# Binding an Acyl Carrier Protein with a Nanobody: Worked Problems in Interface Design

## The starting design and how it sits

The target is the acyl carrier protein from Comamonadaceae, a member of the small helical family that ferries growing acyl chains during fatty acid synthesis. The binder is a nanobody. Both chains are numbered sequentially from their first residue as shown.

Target sequence: MSHPQLPTIQRIISESLLIPADRIALENPIAGLHNIDSLSFEMIIVAMEAESGKSIEPENLMPLKTVGDLADLLNKLKQTS

Starting design: QVQLQESGGGSVQAGGSLRLSCVASGSTSGIILIDWYRQAPGKQRELVAGIWADGSTFYGDFVKGRFTISRDNAKNTVYLQMDSLKPEDTAVYYCAALSFRGRRLNAGYWGHGTQVTVSS

Nobody has measured these affinities: the structures and the binding outcomes alike are computed.

The nanobody's site on the target mixes greasy helix residues (Ile30, Ala31, Phe41, Ile45, Leu61, Met62) with polar and charged ones (Asp37, Ser38, Glu42, Glu57, Lys65). In CDR1, the binder's Ile32 rests on Phe41 and Met62, while Asp35 hydrogen-bonds to Ser38, close to the like-charged Asp37. In CDR2, Trp52 covers Ile30, Ala31 and Phe41, Asp54 forms a salt bridge with Lys65, and Phe58 lies against Ile36 and Asp37. In CDR3, Leu98 meets Ser38, Phe41 and Glu42, Phe100 sits on Pro58 and Leu61, Arg103 pairs with Glu57 and Glu59, and Leu105 touches Ile45. The framework residues Tyr37 and Leu47 both contact Asp37.

Each mutant below is compared with the current lead, which at first is this starting design.

## Phe100→Leu + Leu105→Tyr

Q: Two CDR3 edits come together. Phe100 covers the target's Pro58 and Leu61; Leu105 touches Ile45. True or false: this mutant is predicted to outperform the current lead in binding the target.

A: False; it is predicted to underperform, and the starting design stays in the lead. The model gives no trustworthy placement for either new side chain. Leu100 gives up an aromatic ring and Tyr105 brings bulk and a hydroxyl to a greasy contact, so either could be at fault; the pair cannot be split.

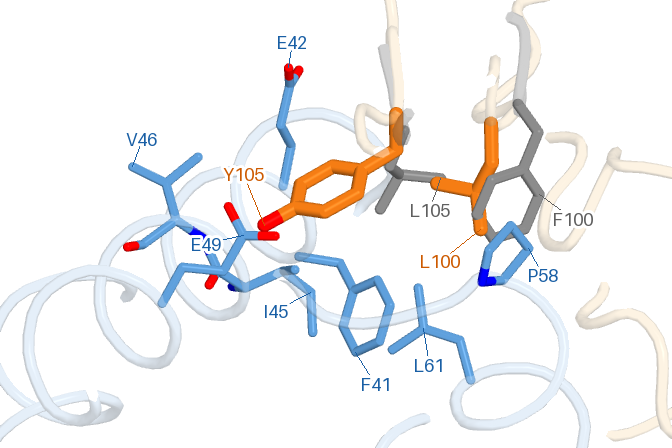
Close-up of Phe100→Leu + Leu105→Tyr, with the old side chains gray, the new ones orange and target residues including Phe41, Ile45, Pro58 and Leu61 blue. Throughout, dashed lines are the polar contacts of just the one model drawn; the description keeps to bonds found in a majority of the models.

## Leu105→Met

Q: Now Leu105, the CDR3 residue against the target's Ile45, is edited alone, to another hydrophobic residue. Is this mutant a poorer predicted binder than the current lead?

A: Yes, a poorer binder by prediction, and Leu105 stays. Met105 has no reliably modelled position. Both side chains are hydrophobic, so polarity cannot be the cause; methionine's greater flexibility may be, but no contacts are available to show it.

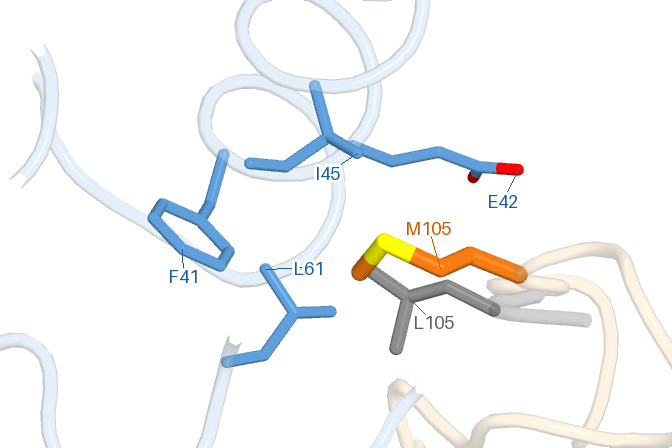
Close-up of Leu105→Met, with target residues Phe41, Glu42, Ile45 and Leu61.

## Asp35→Glu + Arg103→Leu

Q: In CDR1, Asp35 hydrogen-bonds to Ser38, to both its side chain and its backbone, with the target's Asp37 nearby. In CDR3, Arg103 lies along Glu57 and Pro58 and forms salt bridges with Glu57 and Glu59. Do these edits undermine what the current lead is predicted to do well?

A: Yes, they undermine it badly, according to the prediction, and neither is kept. Neither new residue can be placed with confidence. Leu103 has no charge to offer the two glutamates, which probably hurts, but Glu35 changes at the same time and may share the blame.

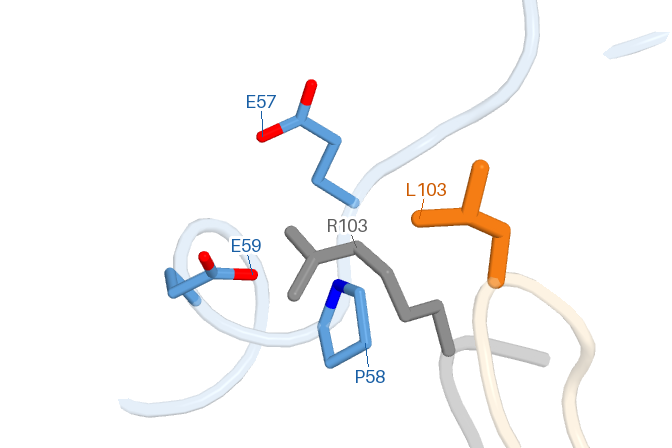
Close-up of Arg103→Leu, with target residues Glu57, Pro58 and Glu59.

## Asp35→Ser

Q: Asp35 is edited alone, from the acid that hydrogen-bonds to the target's Ser38 to a small, neutral serine. For predicted binding, is this an upgrade or a downgrade?

A: A downgrade, and a large one as predicted; Asp35 remains. The model offers no dependable pose for Ser35. Serine is shorter than aspartate and uncharged, so it may hold Ser38 less well.

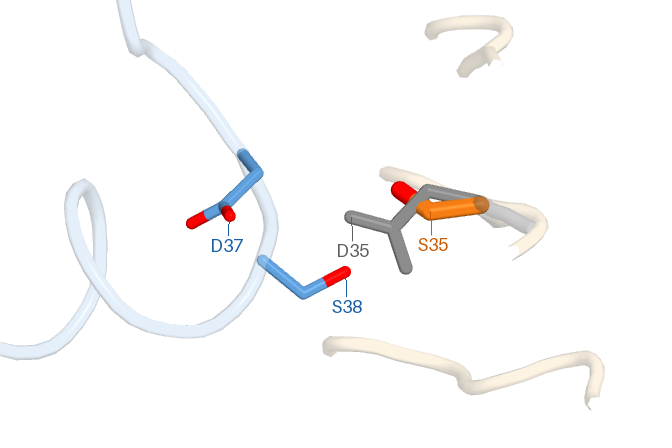
Close-up of Asp35→Ser, the mutant laid onto the earlier design's pose, with target residues Asp37 and Ser38.

## Asp35→Glu + Phe58→Leu

Q: Glu35 returns, this time with an edit in CDR2, where Phe58 lies against the target's Ile36 and Asp37. True or false: this mutant is expected to outperform the current lead.

A: False; it is expected to underperform, and the lead is unchanged. Both new side chains lack a confident placement. Glutamate keeps the charge but is longer, and leucine keeps the grease but loses the ring. Either change could matter, and this pairing does not say which.

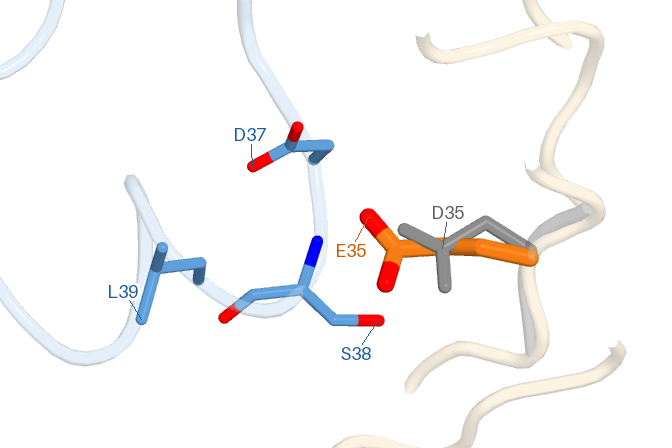
Close-up of Asp35→Glu, the mutant laid onto the earlier design's pose, with target residues Asp37, Ser38 and Leu39.

## Asp54→Asn + Phe100→Leu

Q: Asp54 in CDR2 forms a salt bridge with the target's Lys65, and Phe100 in CDR3 covers Pro58 and Leu61. Is the mutant carrying both edits a poorer predicted binder than the current lead?

A: Yes, it is predicted to be poorer, and both original residues stay. Asn54 makes only faint contact with Leu64 and Lys65, Leu100 reaches Pro58 but not Leu61, and Ile32 loses Phe41. Neutral asparagine cannot form the salt bridge, and leucine offers less surface than phenylalanine; the two losses cannot be weighed separately.

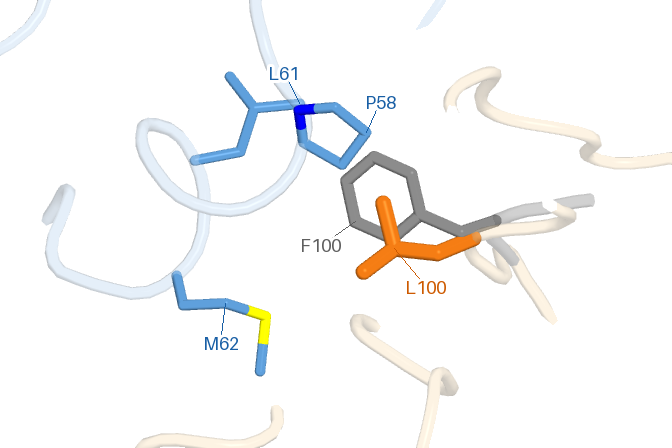
Close-up of Phe100→Leu, with target residues Pro58, Leu61 and Met62.

## Arg103→Gly

Q: Arg103, the CDR3 residue that meets Glu57 and Pro58 and pairs with Glu57 and Glu59, is cut back to glycine, with nothing else altered. Does this undermine the current lead's predicted strengths?

A: Yes, severely in the computed ranking, so Arg103 is retained. The region around Gly103 has no confident pose. Glycine has no side chain, so the positive charge facing the two target acids disappears, which is the likeliest reason.

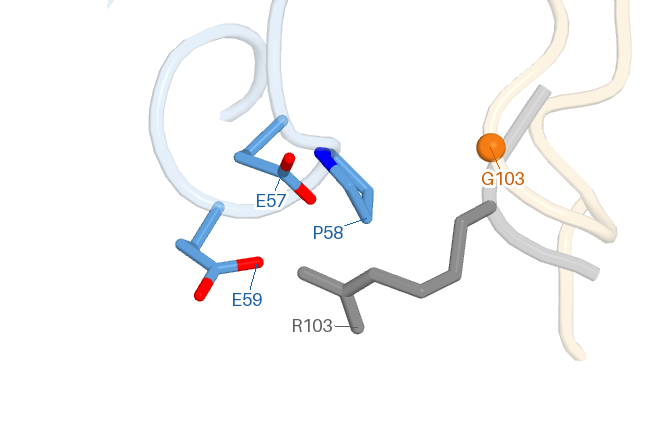
Close-up of Arg103→Gly, with target residues Glu57, Pro58 and Glu59.

## Leu105→Val

Q: Leu105, the neighbor of the target's Ile45, is trimmed to valine. For predicted binding, is this mutant an upgrade or a downgrade?

A: Neither; it is predicted to be a sideways move, and Leu105 stays in the lead. Val105 touches both Glu42 and Ile45. Elsewhere, Trp110 gains Leu39 while Arg103 loses its salt bridge with Glu59. Valine is still greasy and compact, which probably lets it stand in for leucine here.

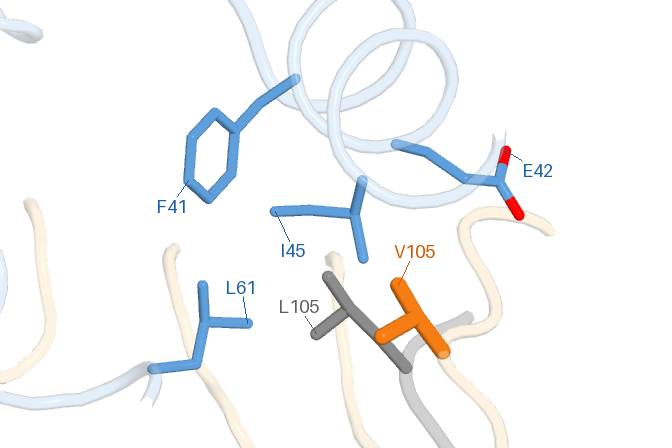
Close-up of Leu105→Val, with target residues Phe41, Glu42, Ile45 and Leu61.

## Trp52→Leu

Q: In CDR2, Trp52 spreads over the target's Ile30, Ala31 and Phe41. The edit replaces it with a much smaller hydrophobic residue. True or false: the mutant is predicted to outperform the current lead.

A: True; it is predicted to outperform it by a wide margin, and Leu52 is carried forward. Leu52 itself keeps only Ala31, but its neighbors gain: Ile32 reaches Leu61, Leu33 reaches Phe41 and Ala53 reaches Met62. The smaller side chain may let the surrounding loops settle closer.

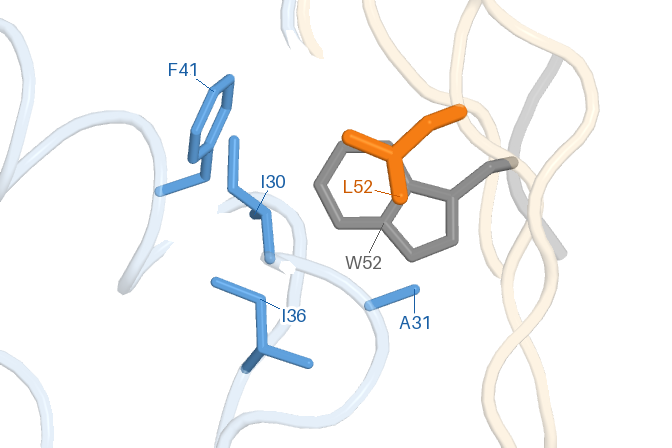
Close-up of Trp52→Leu, with target residues Ile30, Ala31, Ile36 and Phe41.

## Ala53→Pro + Phe100→His

Q: In the Leu52 lead, Ala53 touches the target's Met62, and Phe100 covers Glu57, Pro58 and Leu61. Is the mutant with Pro53 and His100 a poorer predicted binder?

A: Yes, a far poorer one by prediction, and neither edit is kept. The whole pose shifts. Pro53 meets Phe41, Leu61 and Met62, while His100 leaves Pro58 and Leu61 to hydrogen-bond with Glu42, Glu49 and the backbone of Ile56. Leu52 gains Ile30 and Phe41, but Ile32 loses Phe41 and Met62, and Tyr37 loses its hydrogen bond to Asp37. The polar histidine may suit the greasy patch poorly, though proline's rigidity could equally be responsible.

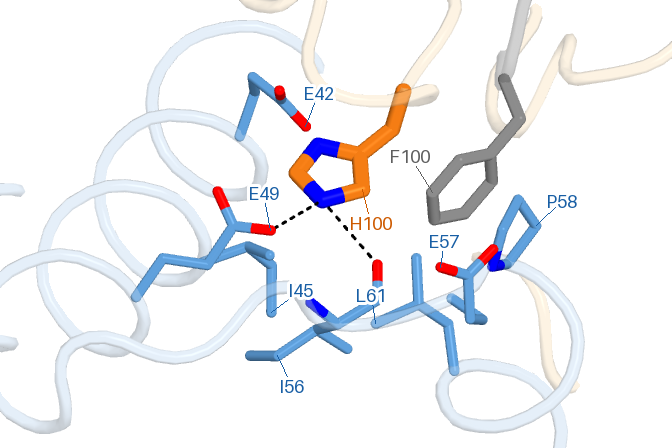
Close-up of Phe100→His, with target residues including Glu42, Glu49, Ile56, Pro58 and Leu61.

## Phe58→Lys + Phe100→Tyr

Q: Phe58 in CDR2 now lies against the target's Ala31, Ile36 and Asp37, and Phe100 still covers Glu57, Pro58 and Leu61. Do the edits to Lys58 and Tyr100 undermine the current lead in the prediction?

A: Yes, they are predicted to undermine it heavily, and the Leu52 lead stands. Neither new side chain is placed reliably. Lysine puts a charge where an aromatic ring met Ala31 and Ile36, a plausible cause, but this mutant alone cannot clear Tyr100.

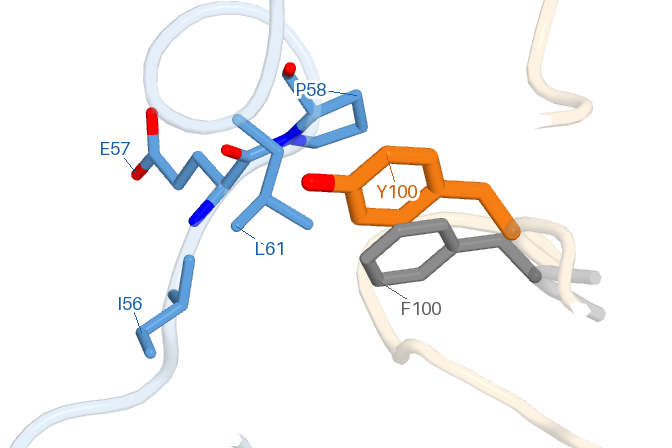
Close-up of Phe100→Tyr from the mutant that also carries Phe58→Lys, with target residues Ile56, Glu57, Pro58 and Leu61.

## Phe100→Tyr

Q: The same CDR3 edit is made without Lys58. Phe100 covers the target's Glu57, Pro58 and Leu61. For predicted binding, is Tyr100 an upgrade or a downgrade?

A: An upgrade, by prediction, and Tyr100 joins Leu52 in the lead. It keeps all three of the old contacts, and its side chain adds a hydrogen bond to the backbone of Ile56. Tyrosine retains the ring and adds a polar hydroxyl, which likely accounts for the gain. Set beside the previous mutant, this result points to Lys58 as the damaging edit there.

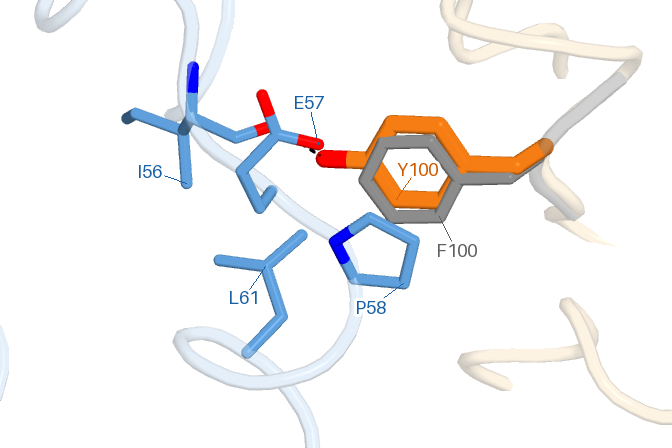
Close-up of Phe100→Tyr, with target residues Ile56, Glu57, Pro58 and Leu61.

## Leu52→Phe + Asp54→Ser

Q: Two CDR2 edits arrive together. In the current lead, Leu52 touches the target's Ile30 and Ala31, and Asp54 rests against Lys65. True or false: this mutant is predicted to outperform the lead.

A: True; it is predicted to outperform it, and both edits are carried forward. Phe52 covers Ile30, Ala31, Ile36 and Phe41. Ser54 still touches Lys65, its side chain hydrogen-bonds to the backbone of Leu64, and its own backbone bonds with that of Met62. Leu33 loses Phe41 and Tyr37 loses a hydrogen bond to Ser38. The wider greasy cover and the new hydrogen bonds both look helpful, but their shares are unknown.

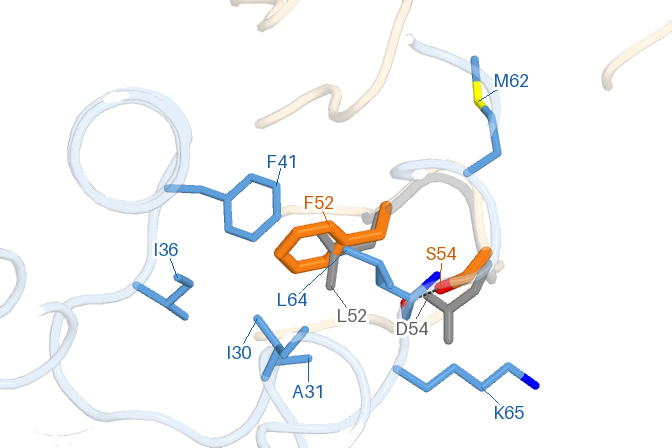
Close-up of Leu52→Phe + Asp54→Ser, with target residues including Ile30, Ile36, Phe41, Met62, Leu64 and Lys65.

## Asp35→Asn

Q: Asp35 still hydrogen-bonds to the side chain and backbone of the target's Ser38. Asparagine has nearly the same shape but no charge. Is this mutant a poorer predicted binder than the current lead?

A: Yes, predicted to be poorer, so Asp35 stays. Yet Asn35 shows the same contacts with Ser38, hydrogen bonds included. The contacts therefore do not explain the drop; the lost negative charge is the obvious difference, but how it acts is unclear.

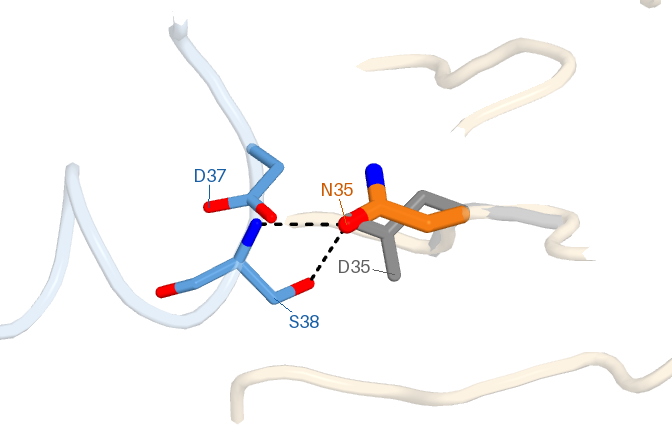
Close-up of Asp35→Asn, with target residues Asp37 and Ser38.

## Ile32→Val

Q: Ile32 in CDR1 sits among the target's Phe41, Leu61 and Met62. The edit shortens it slightly. Does it undermine the current lead's predicted binding?

A: No, it keeps pace in the prediction, and Ile32 stays in the lead. Val32 touches the same three residues. Both side chains are branched and greasy, so this spot probably tolerates the small loss of size.

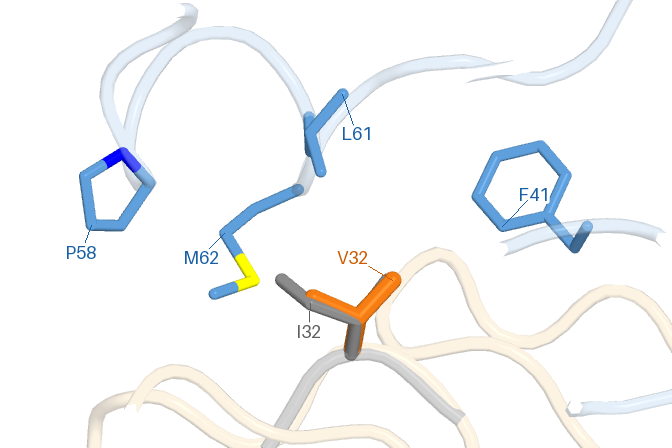
Close-up of Ile32→Val, with target residues Phe41, Pro58, Leu61 and Met62.

## Phe52→Leu + Tyr100→Ile

Q: Phe52 covers the target's Ile30, Ala31, Ile36 and Phe41; Tyr100 covers Glu57, Pro58 and Leu61 and hydrogen-bonds to the backbone of Ile56. Both rings are replaced by aliphatic side chains. By prediction, is this an upgrade or a downgrade?

A: A downgrade, and a large one as modelled; both aromatics stay. Leu52 keeps only Ile30, and Ile100 only Pro58. Leu33 regains Phe41 and Tyr37 regains its bond to Ser38, evidently too little to compensate. The loss of two rings and a hydroxyl fits the result, without showing which edit costs more.

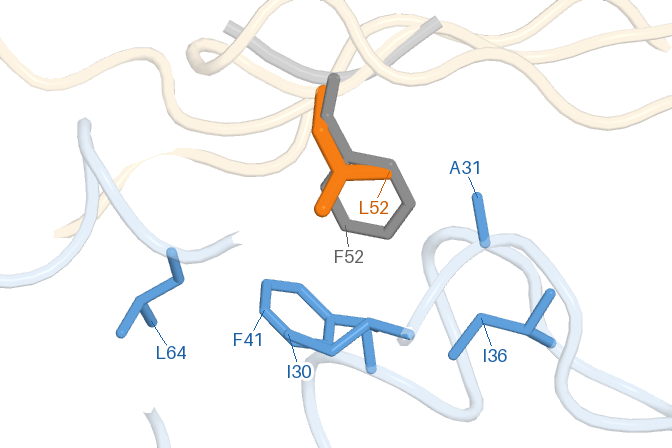
Close-up of Phe52→Leu, with target residues Ile30, Ala31, Ile36, Phe41 and Leu64.

## Phe52→Lys + Thr57→Leu

Q: Phe52, on its greasy patch of Ile30, Ala31, Ile36 and Phe41, becomes a lysine. Thr57, also in CDR2 and only grazing Ala31, becomes a leucine. True or false: this mutant is expected to outperform the current lead.

A: False; it is expected to fall far short, and the lead is unchanged. Neither new residue has a credible position. A charged lysine is a poor match for that hydrophobic patch and is the likelier culprit, though Leu57 is not excluded.

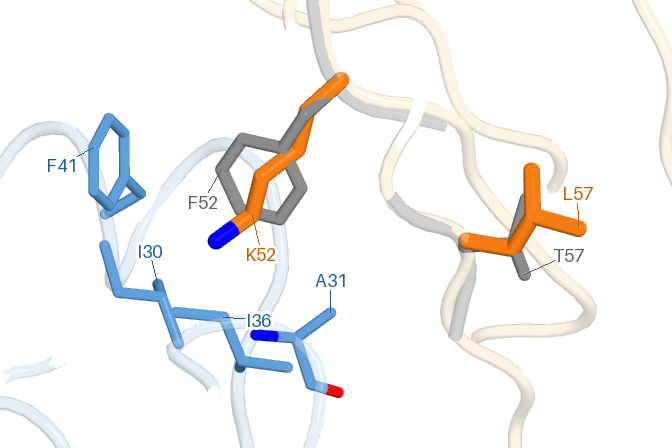
Close-up of Phe52→Lys + Thr57→Leu, the mutant laid onto the earlier design's pose, with target residues Ile30, Ala31, Ile36 and Phe41.

## Thr57→Arg

Q: Thr57, at the edge of the interface with only a light touch on the target's Ala31, is edited alone to a long, charged arginine. Is the mutant a poorer predicted binder than the current lead?

A: No, an equivalent one by prediction, and Thr57 is kept. Arg57 makes the same light touch on Ala31. A residue this peripheral probably has little influence on binding.

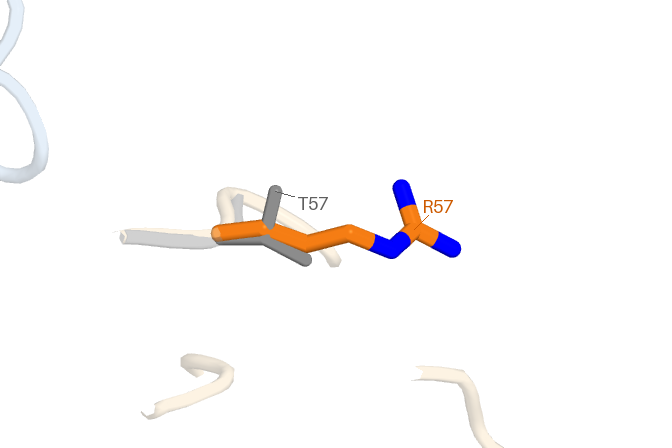
Close-up of Thr57→Arg, where no target residue is close enough to be drawn.

## Phe52→Trp

Q: Phe52 covers the target's Ile30, Ala31, Ile36 and Phe41. The edit enlarges it to tryptophan, the residue the starting design had here. Does this undermine the current lead's predicted binding?

A: Yes, it is predicted to undermine it severely, and Phe52 stays. Trp52 loses Ile36. Around it, Ala53 loses Met62, Ser54 loses Lys65 and Phe58 loses Ala31. There are gains too: Tyr37 bonds to Ser38, Arg103 forms a salt bridge with Glu57, and Ala107 touches Leu39. The likely reason is size, with the bulkier ring system pushing the rest of CDR2 out of place.

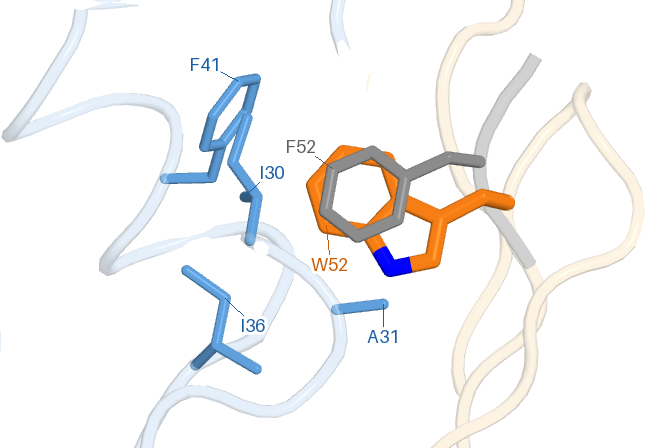
Close-up of Phe52→Trp, with target residues Ile30, Ala31, Ile36 and Phe41.

## The best design

The overall best is the lead that carries Phe52, Ser54 and Tyr100. Against the starting design, that amounts to Trp52→Phe + Asp54→Ser + Phe100→Tyr, and it is predicted to bind far better.

Final design: QVQLQESGGGSVQAGGSLRLSCVASGSTSGIILIDWYRQAPGKQRELVAGIFASGSTFYGDFVKGRFTISRDNAKNTVYLQMDSLKPEDTAVYYCAALSYRGRRLNAGYWGHGTQVTVSS

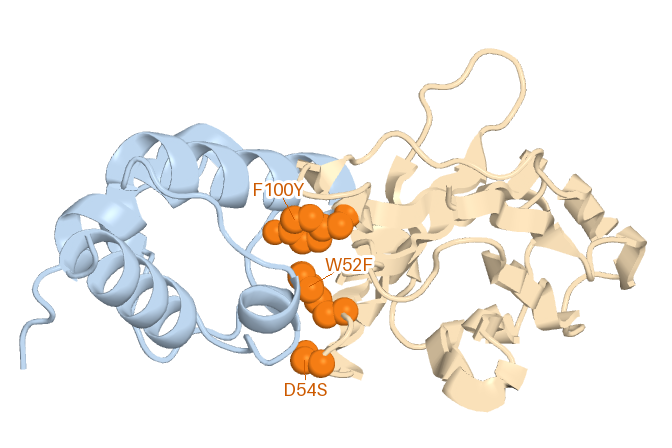
The whole final complex, with the target pale blue, the binder pale orange and the side chains that differ from the start shown as orange spheres.

## What this target wants from a binder

The predictions favor a greasy, mid-sized residue at binder position 52, facing Ile30, Ala31, Ile36 and Phe41. Tryptophan falls well behind both leucine and phenylalanine in single edits. Phenylalanine seems preferable to leucine, but those two were compared only alongside other changes. Lysine is best avoided, with the caveat that it was tried only beside Leu57.

At position 100, they favor an aromatic ring with a hydroxyl, to cover Pro58 and Leu61 and bond to the backbone of Ile56. Tyrosine beats phenylalanine on its own; leucine, isoleucine and histidine appear only in losing combinations.

Position 35 wants aspartate beside Ser38. Serine and asparagine both lose alone, even though asparagine keeps the contacts, and glutamate loses in company. Position 58 favors phenylalanine against Ala31 and Ile36: lysine looks harmful, while leucine's part is unresolved.

Arg103 is favored near Glu57 and Glu59, since glycine loses heavily. That test was made on the starting design, however, and the final model lists no contact for this arginine, so its role there is less certain. Position 105 accepts compact leucine or valine near Ile45, but not methionine. Serine at position 54 goes with a gain near Leu64 and Lys65, though never tested alone.

Position 32 tolerates isoleucine or valine, and position 57 accepts threonine or arginine, so neither looks like a place to seek large gains. Overall, the predictions favor fitted, greasy side chains over the hydrophobic patch, an acid at Ser38 and a hydroxyl near Ile56. They disfavor excess bulk at position 52 and, more tentatively, charge buried against the greasy surface.